Designing an antibody Fv against the toxin HicA

The target is the bacterial toxin HicA: MRDADKILEQMRREPANVRFADLYKICEAYFGTPRQRGSSHAVFKTPWPGDPRINIQADKGKAKAYQVRQVLLALDKLERMHRER

The starting design is an antibody Fv: VH: EVQLLESGGGVVQPGGSLRLSCAASGFTFSDYAMNWVRQAPGRGLEWVSAISGSGGSTYYADSVKGRFTISRDNSKNTLYLQMNSLRAEDTAVYYCAKRSPYKFLSTGPNRIDYWGQGTLVTVSS VL: DIVMTQSPLSLPVTPGEPASISCRSSQSVQPRYGPNTLDWYLQKPGQSPQLLIYLASFRYSGVPDRFSGSGSGTDFTLKISRVEAEDVGVYYCMQNLGGPSTFGQGTRLEIK

In silico complex, binder last:
């Protein structure tokens, strides 16, 4: 698996150019085993109700840019929950 | 590029003292927690001590509490380990280690991402 | 303190063959939220330790893709798909969940 720091940097810098497999590994590491998975999509649980939600889809091996941005929002929310504890 | 350079090791008799230094460069020193980790000859790695980026929090392995003091001077980018009442079992290579937070876990656990080359401390009569 | 137990402690391997190293913790190394805080280090002969794998499964920059990590909770595995001569050294797992970080005993990988 690639360096997570490099994947996260690429997600911020070039959300349209993120490999689905890389995004999947980030989501799996931070949010656990997906509750739903197909060959080109996955749905992950979050520890909060509602938004942001984590649904990721592949298009020719790349993740959709708006979903990359939603994962970054979910990661930001996760970090805020850590800080507030 | 990150660089960590330990110094101050040497040969000392039991009961003696040494002060180790670690010169840091290539990163904003005060932003990162630092560790000392040691390795006795032919043995595994043993965490010794940690200090927060500000220097406000310090932690020690039980084997060194009361004898070793970790400190830092953020104006000089230098980490220190004052070792007093040295024992034969303190003989080891001592490594300076930089800690970095995992992304999105900034108040939680962190990893060692860089190690110095080590400095040898030998405690023998 | 969280005790980290590695097996095997000595691992002779024929070049080109796979290798697998186990690390078990005395309690979960996963925080309430977020990933398993389990890292792997390699200490090559005569060198300082170097980071290989962090958060159980991510390769650090410059680490060859023949190295992979897996596991969760208390059971973790480092795999080398095809061992090369440069992989010789001692492998350590380290937990970073809380309290003092602790290392496994090390697994010495040798070419036989």
């Amino acid at each position: 698996m690639r360096d997570a720091d490099k994947i996260l940097e690429q997600m911020r810098r070039e959300p349209a150019n993120v490999r689905f497999a890389d995004l999947y590994k980030i989501c799996e590491a931070y949010f656990g085993t997906p509750r739903q998975r197909g060959s080109s999509h996955a749905v992950f649980k979050t520890p909060w109700p509602g938004d942001p939600r984590i649904n990721i889809q592949a298009d020719k091996g790349k993740a959709k840019a708006y979903q990359v941005r939603q994962v970054l929002l979910a990661l930001d929310k996760l970090e805020r929950m850590h800080r507030e504890r | 590029e990150v660089q960590l350079l330990e110094s101050g090791g040497g040969v000392v008799q039991p009961g003696g003292s040494l002060r180790l230094s670690c010169a840091a460069s290539g990163f904003t020193f005060s932003d990162y927690a630092m560790n000392w980790v040691r390795q006795a000859p032919g043995r595994g790695l043993e965490w010794v001590s940690a200090i927060s980026g500000s220097g406000g929090s310090t932690y020690y392995a039980d084997s060194v509490k009361g004898r070793f003091t970790i400190s830092r001077d953020n104006s000089k980018n230098t980490l220190y380990l004052q070792m007093n009442s040295l024992r034969a079992e303190d003989t080891a290579v001592y490594y300076c280690a930089k800690r970095s937070p995992y992304k999105f876990l900034s108040t939680g656990p962190n990893r060692i991402d860089y190690w110095g080359q080590g400095t040898l401390v030998t405690v023998s009569s | 303190d969280i005790v980290m137990t590695q097996s095997p402690l000595s691992l002779p391997v024929t070049p080109g063959e796979p290798a697998s190293i186990s690390c078990r913790s005395s309690q979960s190394v996963q925080p309430r939220y977020g990933p398993n805080t389990l890292d792997w280090y390699l200490q090559k002969p005569g060198q300082s330790p170097q980071l290989l794998i962090y958060l159980a499964s991510f390769r650090y920059s410059g680490v060859p893709d023949r190295f992979s990590g897996s596991g969760s909770g208390t059971d973790f595995t480092l795999k080398i798909s095809r061992v090369e001569a440069e992989d010789v050294g001692v492998y350590y797992c380290m937990q970073n969940l809380g309290g003092p970080s602790t290392f496994g005993q090390g697994t010495r990988l040798e070419i036989k």

Residues are numbered sequentially along each chain, not by an antibody scheme. Every structure and binding effect here is computed, and none is measured.

The heavy chain engages through CDR-H3: its Phe104 rests on target Leu8, Leu75, Asp76 and Glu79, its Lys103 makes a backbone hydrogen bond to target Tyr30, and its Arg111 forms a salt bridge with target Asp5. In CDR-L1, light-chain Tyr33 lies by target Pro47 and the C-terminal helix, while light-chain Pro35 covers target Ala29 and Tyr30. Light-chain Tyr54 and CDR-L2 meet the target's N-terminus. Each step modifies the incumbent, the best design so far.

1. Binding with heavy-chain Phe104Met + light-chain Phe58Trp is predicted to worsen sharply. One replacement swaps the ring on target Leu8 and Leu75 for a flexible chain, and the other enlarges the ring on target Ala4, Ile26 and Ala29. No reliable pose emerges, so contacts cannot explain the loss.

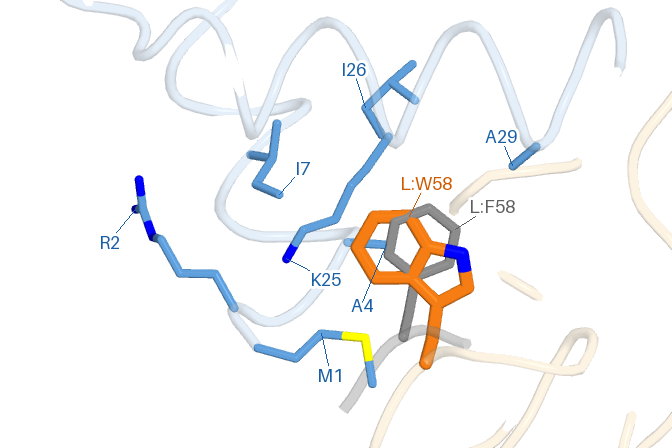
Light-chain Phe58Trp near target Ala4, Ile26 and Ala29, with the old side chain gray, the new one orange and target residues blue. In every panel, a dashed line is a polar contact in that particular model; some don't hold up in repeat predictions, and the text doesn't count them.

2. The light-chain Tyr33Arg + Tyr60Thr variant's affinity is expected to sink far below the incumbent's. Tyr33 touches target Pro47, Leu78, Met81 and Arg85, whereas arginine reaches only target Lys45. A charge plausibly suits this largely nonpolar patch poorly, although Tyr60Thr, which gives up a faint contact with target Asp3, may contribute.

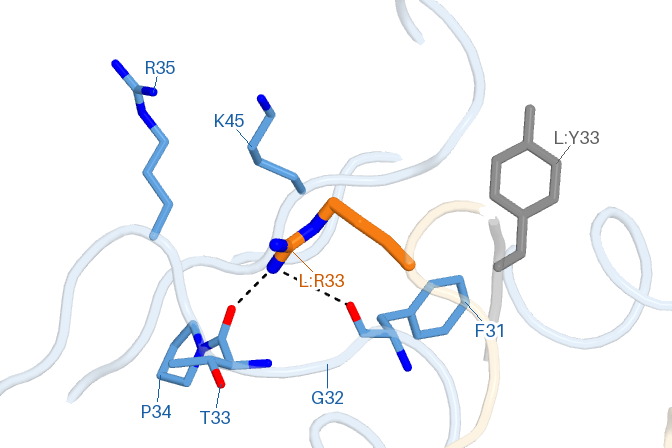
Light-chain Tyr33Arg near target Phe31 and Lys45, with the old binder laid onto the new pose.

3. Heavy-chain Ser106Asp makes no appreciable difference to predicted complex formation, and the incumbent stays. Serine hydrogen-bonds to target Glu79 and Arg83, while aspartate finds no lasting partner, suggesting that these bonds contribute little overall.

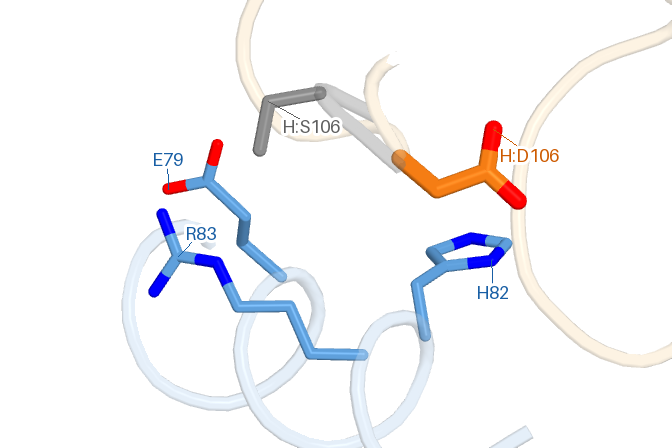
Heavy-chain Ser106Asp beside target Glu79, His82 and Arg83.

4. Binding with heavy-chain Ser100Asn + light-chain Tyr33Trp is predicted to improve, and both are carried forward. Tryptophan retains the packing against target Pro47, Leu78 and Met81 and the backbone hydrogen bond to His82, but leaves Arg85. Its broader ring may cover the nonpolar surface better. Heavy-chain position 100 has no lasting target contact before or after, yet its share of the gain cannot be separated.

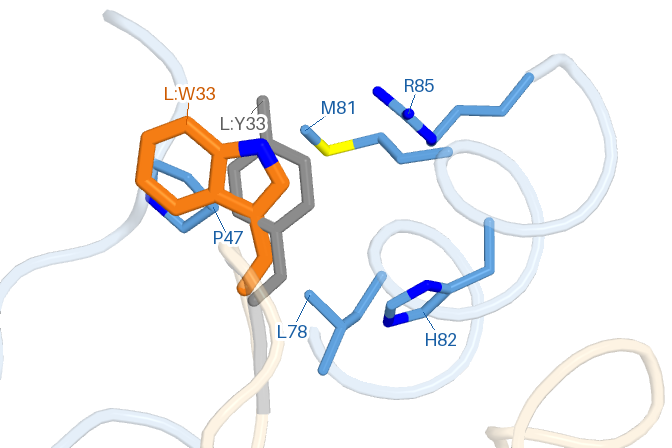
Light-chain Tyr33Trp among target Pro47, Leu78, Met81 and His82.

5. The light-chain Pro35Leu variant's computed affinity falls far below the incumbent's. Leucine still touches target Ala29 and Tyr30, but backbone hydrogen bonds vanish from light-chain Trp33 to target His82 and from light-chain Ser61 to target Asp3. Proline restricts backbone rotation, so its role may be to shape the loop.

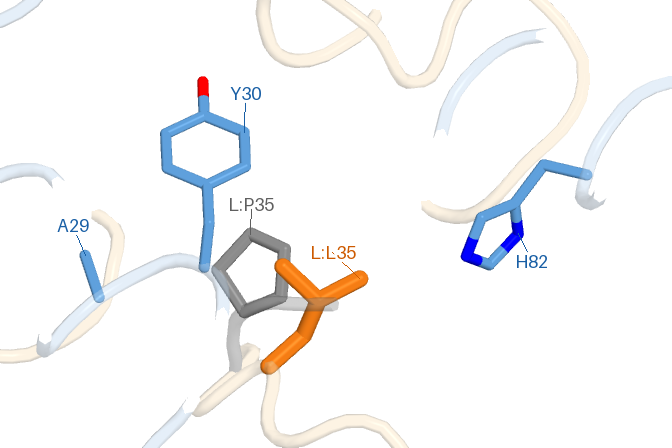
Light-chain Pro35Leu with target Ala29, Tyr30 and His82.

6. For light-chain Leu55Phe + Ser61Leu, the predicted consequence for complex formation is a loss. Phenylalanine keeps position 55 against target Tyr30, but leucine at 61 forfeits hydrogen bonds to target Asp3 and Lys6. Light-chain Trp33 also leaves target Leu78 and Met81, so the cost may extend beyond the replaced residues.

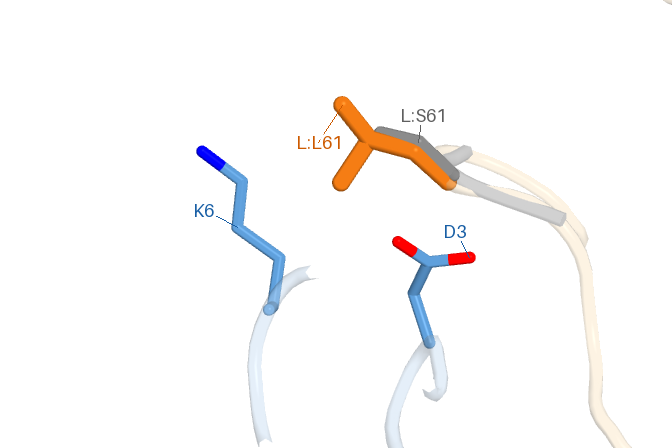
Light-chain Ser61Leu beside target Asp3 and Lys6.

7. Binding with heavy-chain Phe104Trp + light-chain Phe58Trp is modelled as much weaker. The heavy-chain tryptophan gains target Arg12 and Leu72 but loses Asp76; the light-chain one gains target Asp3 and Ile7 but loses Met1. Backbone hydrogen bonds from light-chain Arg59 and Ser61 to the target's N-terminus disappear, suggesting that extra bulk displaces CDR-L2.

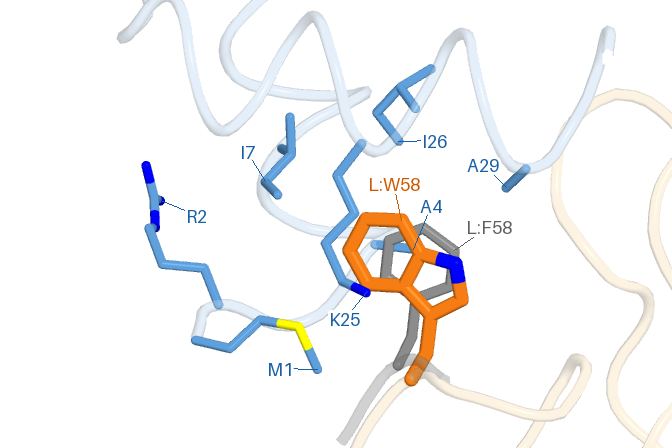
Light-chain Phe58Trp among target Met1, Ala4, Ile7 and Ile26.

8. The heavy-chain Phe104Trp + Leu105Ala variant's predicted affinity drops far below the incumbent's. Tryptophan adds target Arg12 and Leu72 to phenylalanine's contacts, while alanine gives up target His82 and only grazes Tyr30. Either an oversized ring or the missing leucine packing could be responsible.

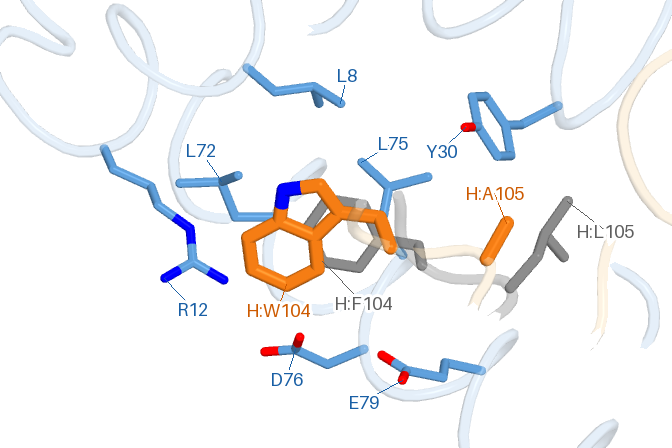
Heavy-chain Phe104Trp + Leu105Ala with target Leu8, Arg12, Tyr30 and Leu75.

9. Light-chain Pro35Gln + Leu55Val brings a large predicted loss in complex formation. Both original residues lean on target Tyr30, and the proline also on target Ala29. The variant cannot be placed with confidence, so a loosened fit around that tyrosine is only a conjecture.

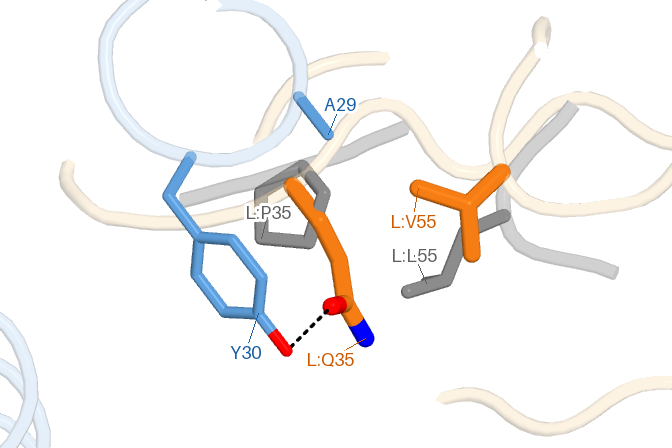
Light-chain Pro35Gln + Leu55Val near target Ala29 and Tyr30.

10. Binding with light-chain Gly34Ser is predicted to improve, and serine joins the incumbent. Glycine merely brushes target Ala29, Tyr30 and Leu78, whereas serine hydrogen-bonds to target His82. Neighboring light-chain Trp33 trades target Leu78 for Phe31, Lys45 and Thr46. This small polar residue may therefore help both directly and by reseating the ring.

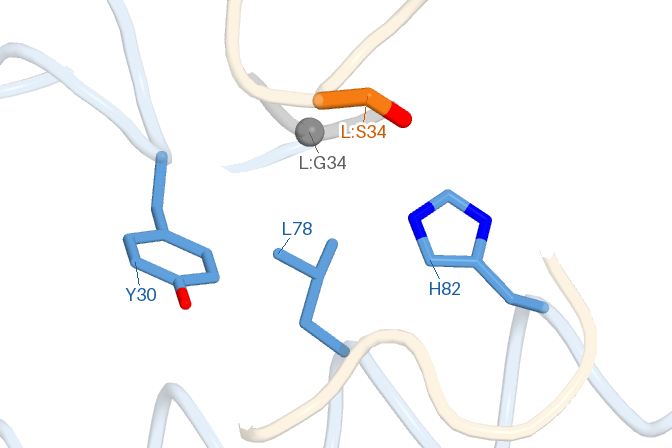
Light-chain Gly34Ser with target Tyr30, Leu78 and His82.

11. The light-chain Ser57Gln + Arg59Gln variant's expected affinity rises above the incumbent's, and both replacements are kept. Beforehand, Ser57 has no lasting contact and Arg59 only skims target Arg2 and Asp3. Now both glutamines form backbone-to-backbone hydrogen bonds with target Met1, and Gln59 also rests against it. Because these are main-chain bonds, the side chains may act by settling the loop's position.

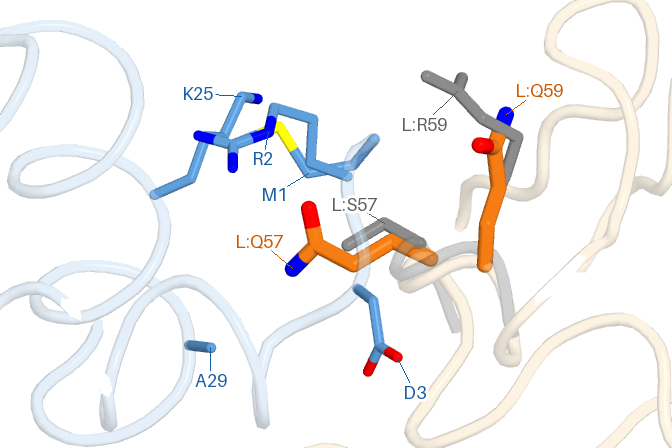
Light-chain Ser57Gln + Arg59Gln beside target Met1, Arg2 and Asp3.

12. For heavy-chain Phe104Asn + Arg111Thr, the computed consequence for complex formation is a large loss. A small polar amide replaces the ring on target Leu8, Tyr30 and Leu75, and threonine lacks the charge that pairs with target Asp5. Either could matter, but there is no dependable pose to inspect.

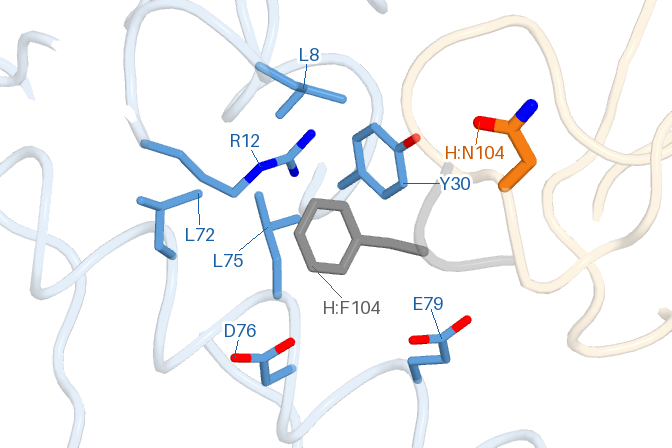
Heavy-chain Phe104Asn near target Leu8, Tyr30 and Leu75, with the variant laid onto the earlier design's pose.

13. Binding with light-chain Ser61Gly is predicted to hold, and serine stays. Its faint contacts with target Asp3 and Lys6 give way to a backbone hydrogen bond to Asp3, while heavy-chain Ser106 gains a bond to target Arg83. Extra hydrogen bonds need not help, perhaps because they replace bonds to water.

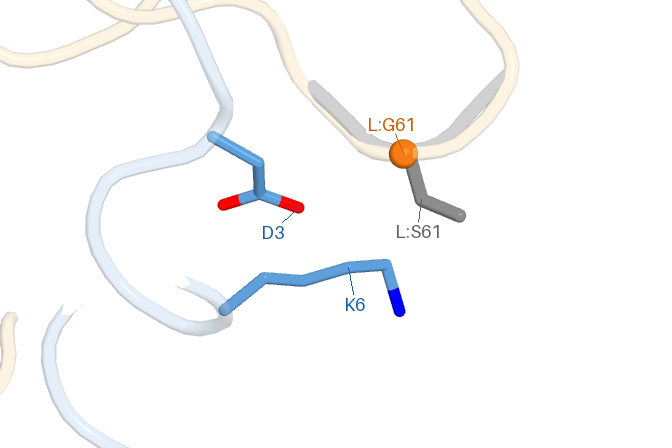
Light-chain Ser61Gly near target Asp3 and Lys6.

14. The heavy-chain Arg111Leu + light-chain Pro35Thr variant's modelled affinity sinks far below the incumbent's. The pair removes both the charge facing target Asp5 and the rigid ring on target Ala29 and Tyr30. No trustworthy pose results, and the two effects cannot be told apart.

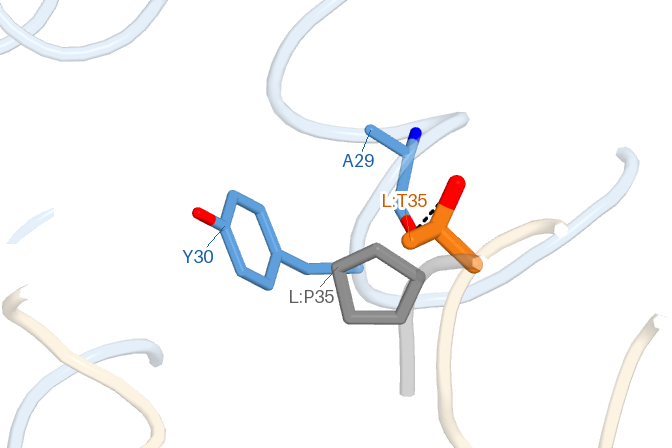
Light-chain Pro35Thr beside target Ala29 and Tyr30.

15. Light-chain Leu55Val alone causes a large predicted loss in complex formation. Leucine only grazes target Tyr30 in this incumbent, and valine grazes Ala29 instead. However, heavy-chain Lys103 loses target Leu8 and its backbone bond to Tyr30, and heavy-chain Phe104 also leaves that tyrosine. Leucine may brace CDR-H3 in a way that shorter, beta-branched valine cannot.

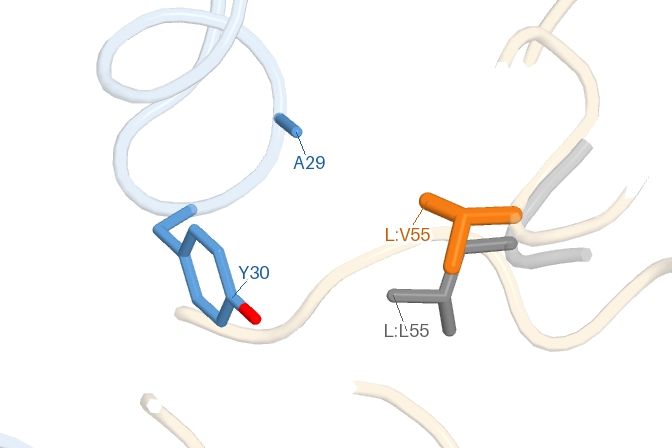
Light-chain Leu55Val with target Ala29 and Tyr30.

16. Binding with heavy-chain Arg111Phe is expected to worsen greatly. The salt bridge to target Asp5 disappears, and phenylalanine finds no lasting contact. Other contacts shift, with light-chain Trp33 trading target Phe31 and Lys45 for Met81. Steps 12 and 14 also remove this arginine, and together the results suggest that the charge pair anchors the interface.

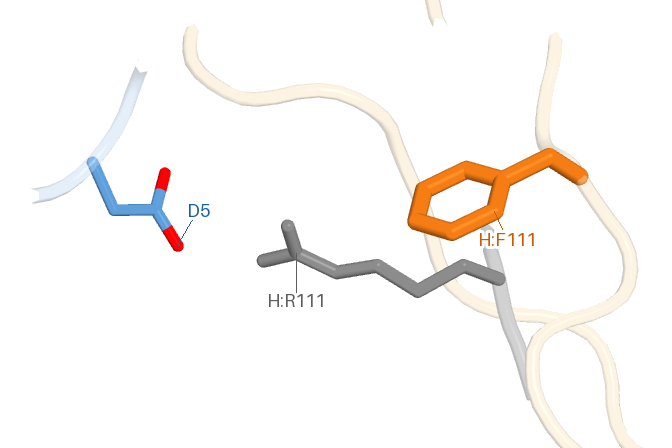
Heavy-chain Arg111Phe near target Asp5.

17. The light-chain Tyr54Asn + Phe58Tyr variant's predicted affinity falls far below the incumbent's. Tyr54 hydrogen-bonds to target Asp3 and the backbone of Ala4 and Asp5, which asparagine may be too short to reach. Phe58Tyr adds a hydroxyl by nonpolar target Ala4, Ile26 and Ala29. Without a reliable pose, both explanations remain tentative.

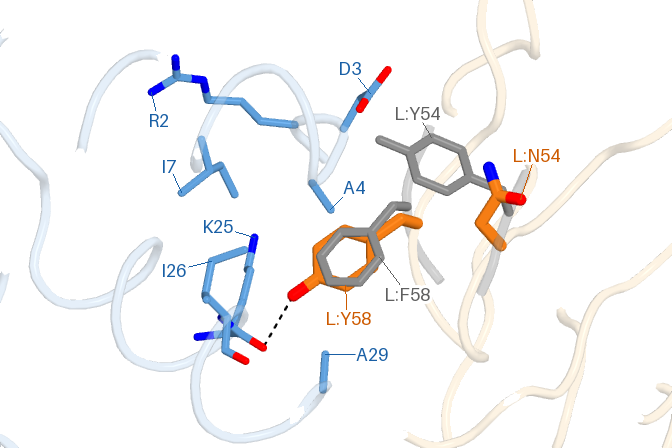
Light-chain Tyr54Asn + Phe58Tyr among target Asp3, Ala4, Ile26 and Ala29.

The best design comes from step 11 and carries heavy-chain Ser100Asn with light-chain Tyr33Trp + Gly34Ser + Ser57Gln + Arg59Gln. It is predicted to bind far better than the start, with a confidently modelled interface.

Its sequence is: VH: EVQLLESGGGVVQPGGSLRLSCAASGFTFSDYAMNWVRQAPGRGLEWVSAISGSGGSTYYADSVKGRFTISRDNSKNTLYLQMNSLRAEDTAVYYCAKRNPYKFLSTGPNRIDYWGQGTLVTVSS VL: DIVMTQSPLSLPVTPGEPASISCRSSQSVQPRWSPNTLDWYLQKPGQSPQLLIYLAQFQYSGVPDRFSGSGSGTDFTLKISRVEAEDVGVYYCMQNLGGPSTFGQGTRLEIK

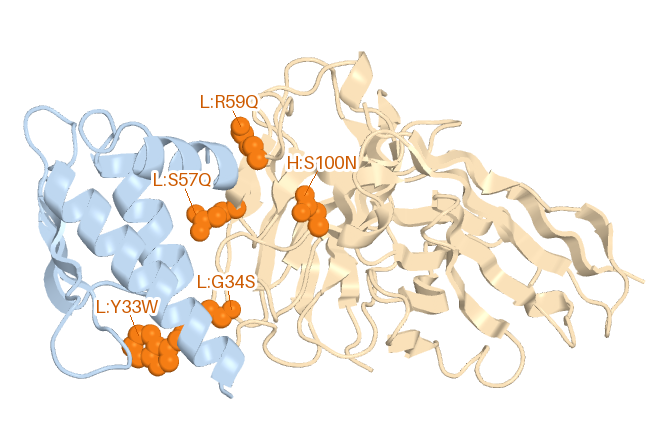
The whole final complex, with the target pale blue, the binder pale orange and side chains that differ from the start as orange spheres.

Against HicA, the predictions favor a positive charge, heavy-chain Arg111, opposite target Asp5, and light-chain Pro35 and Leu55 near target Tyr30. Single replacements support all three. They also favor keeping heavy-chain Phe104 on target Leu8 and Leu75, light-chain Phe58 on target Ala4 and Ile26, and light-chain Tyr54 bonded to target Asp3, although that evidence comes only from paired replacements.

The predicted gains come with a broad aromatic at light-chain 33, serine at 34, and glutamines at 57 and 59 whose backbones meet target Met1; only the serine is tested alone. Heavy-chain 106 tolerates aspartate, and light-chain 61 glycine. The predictions discourage removing the salt bridge, replacing the proline or shortening the leucine and, less conclusively, putting arginine at light-chain 33 or making either phenylalanine bulkier or more polar.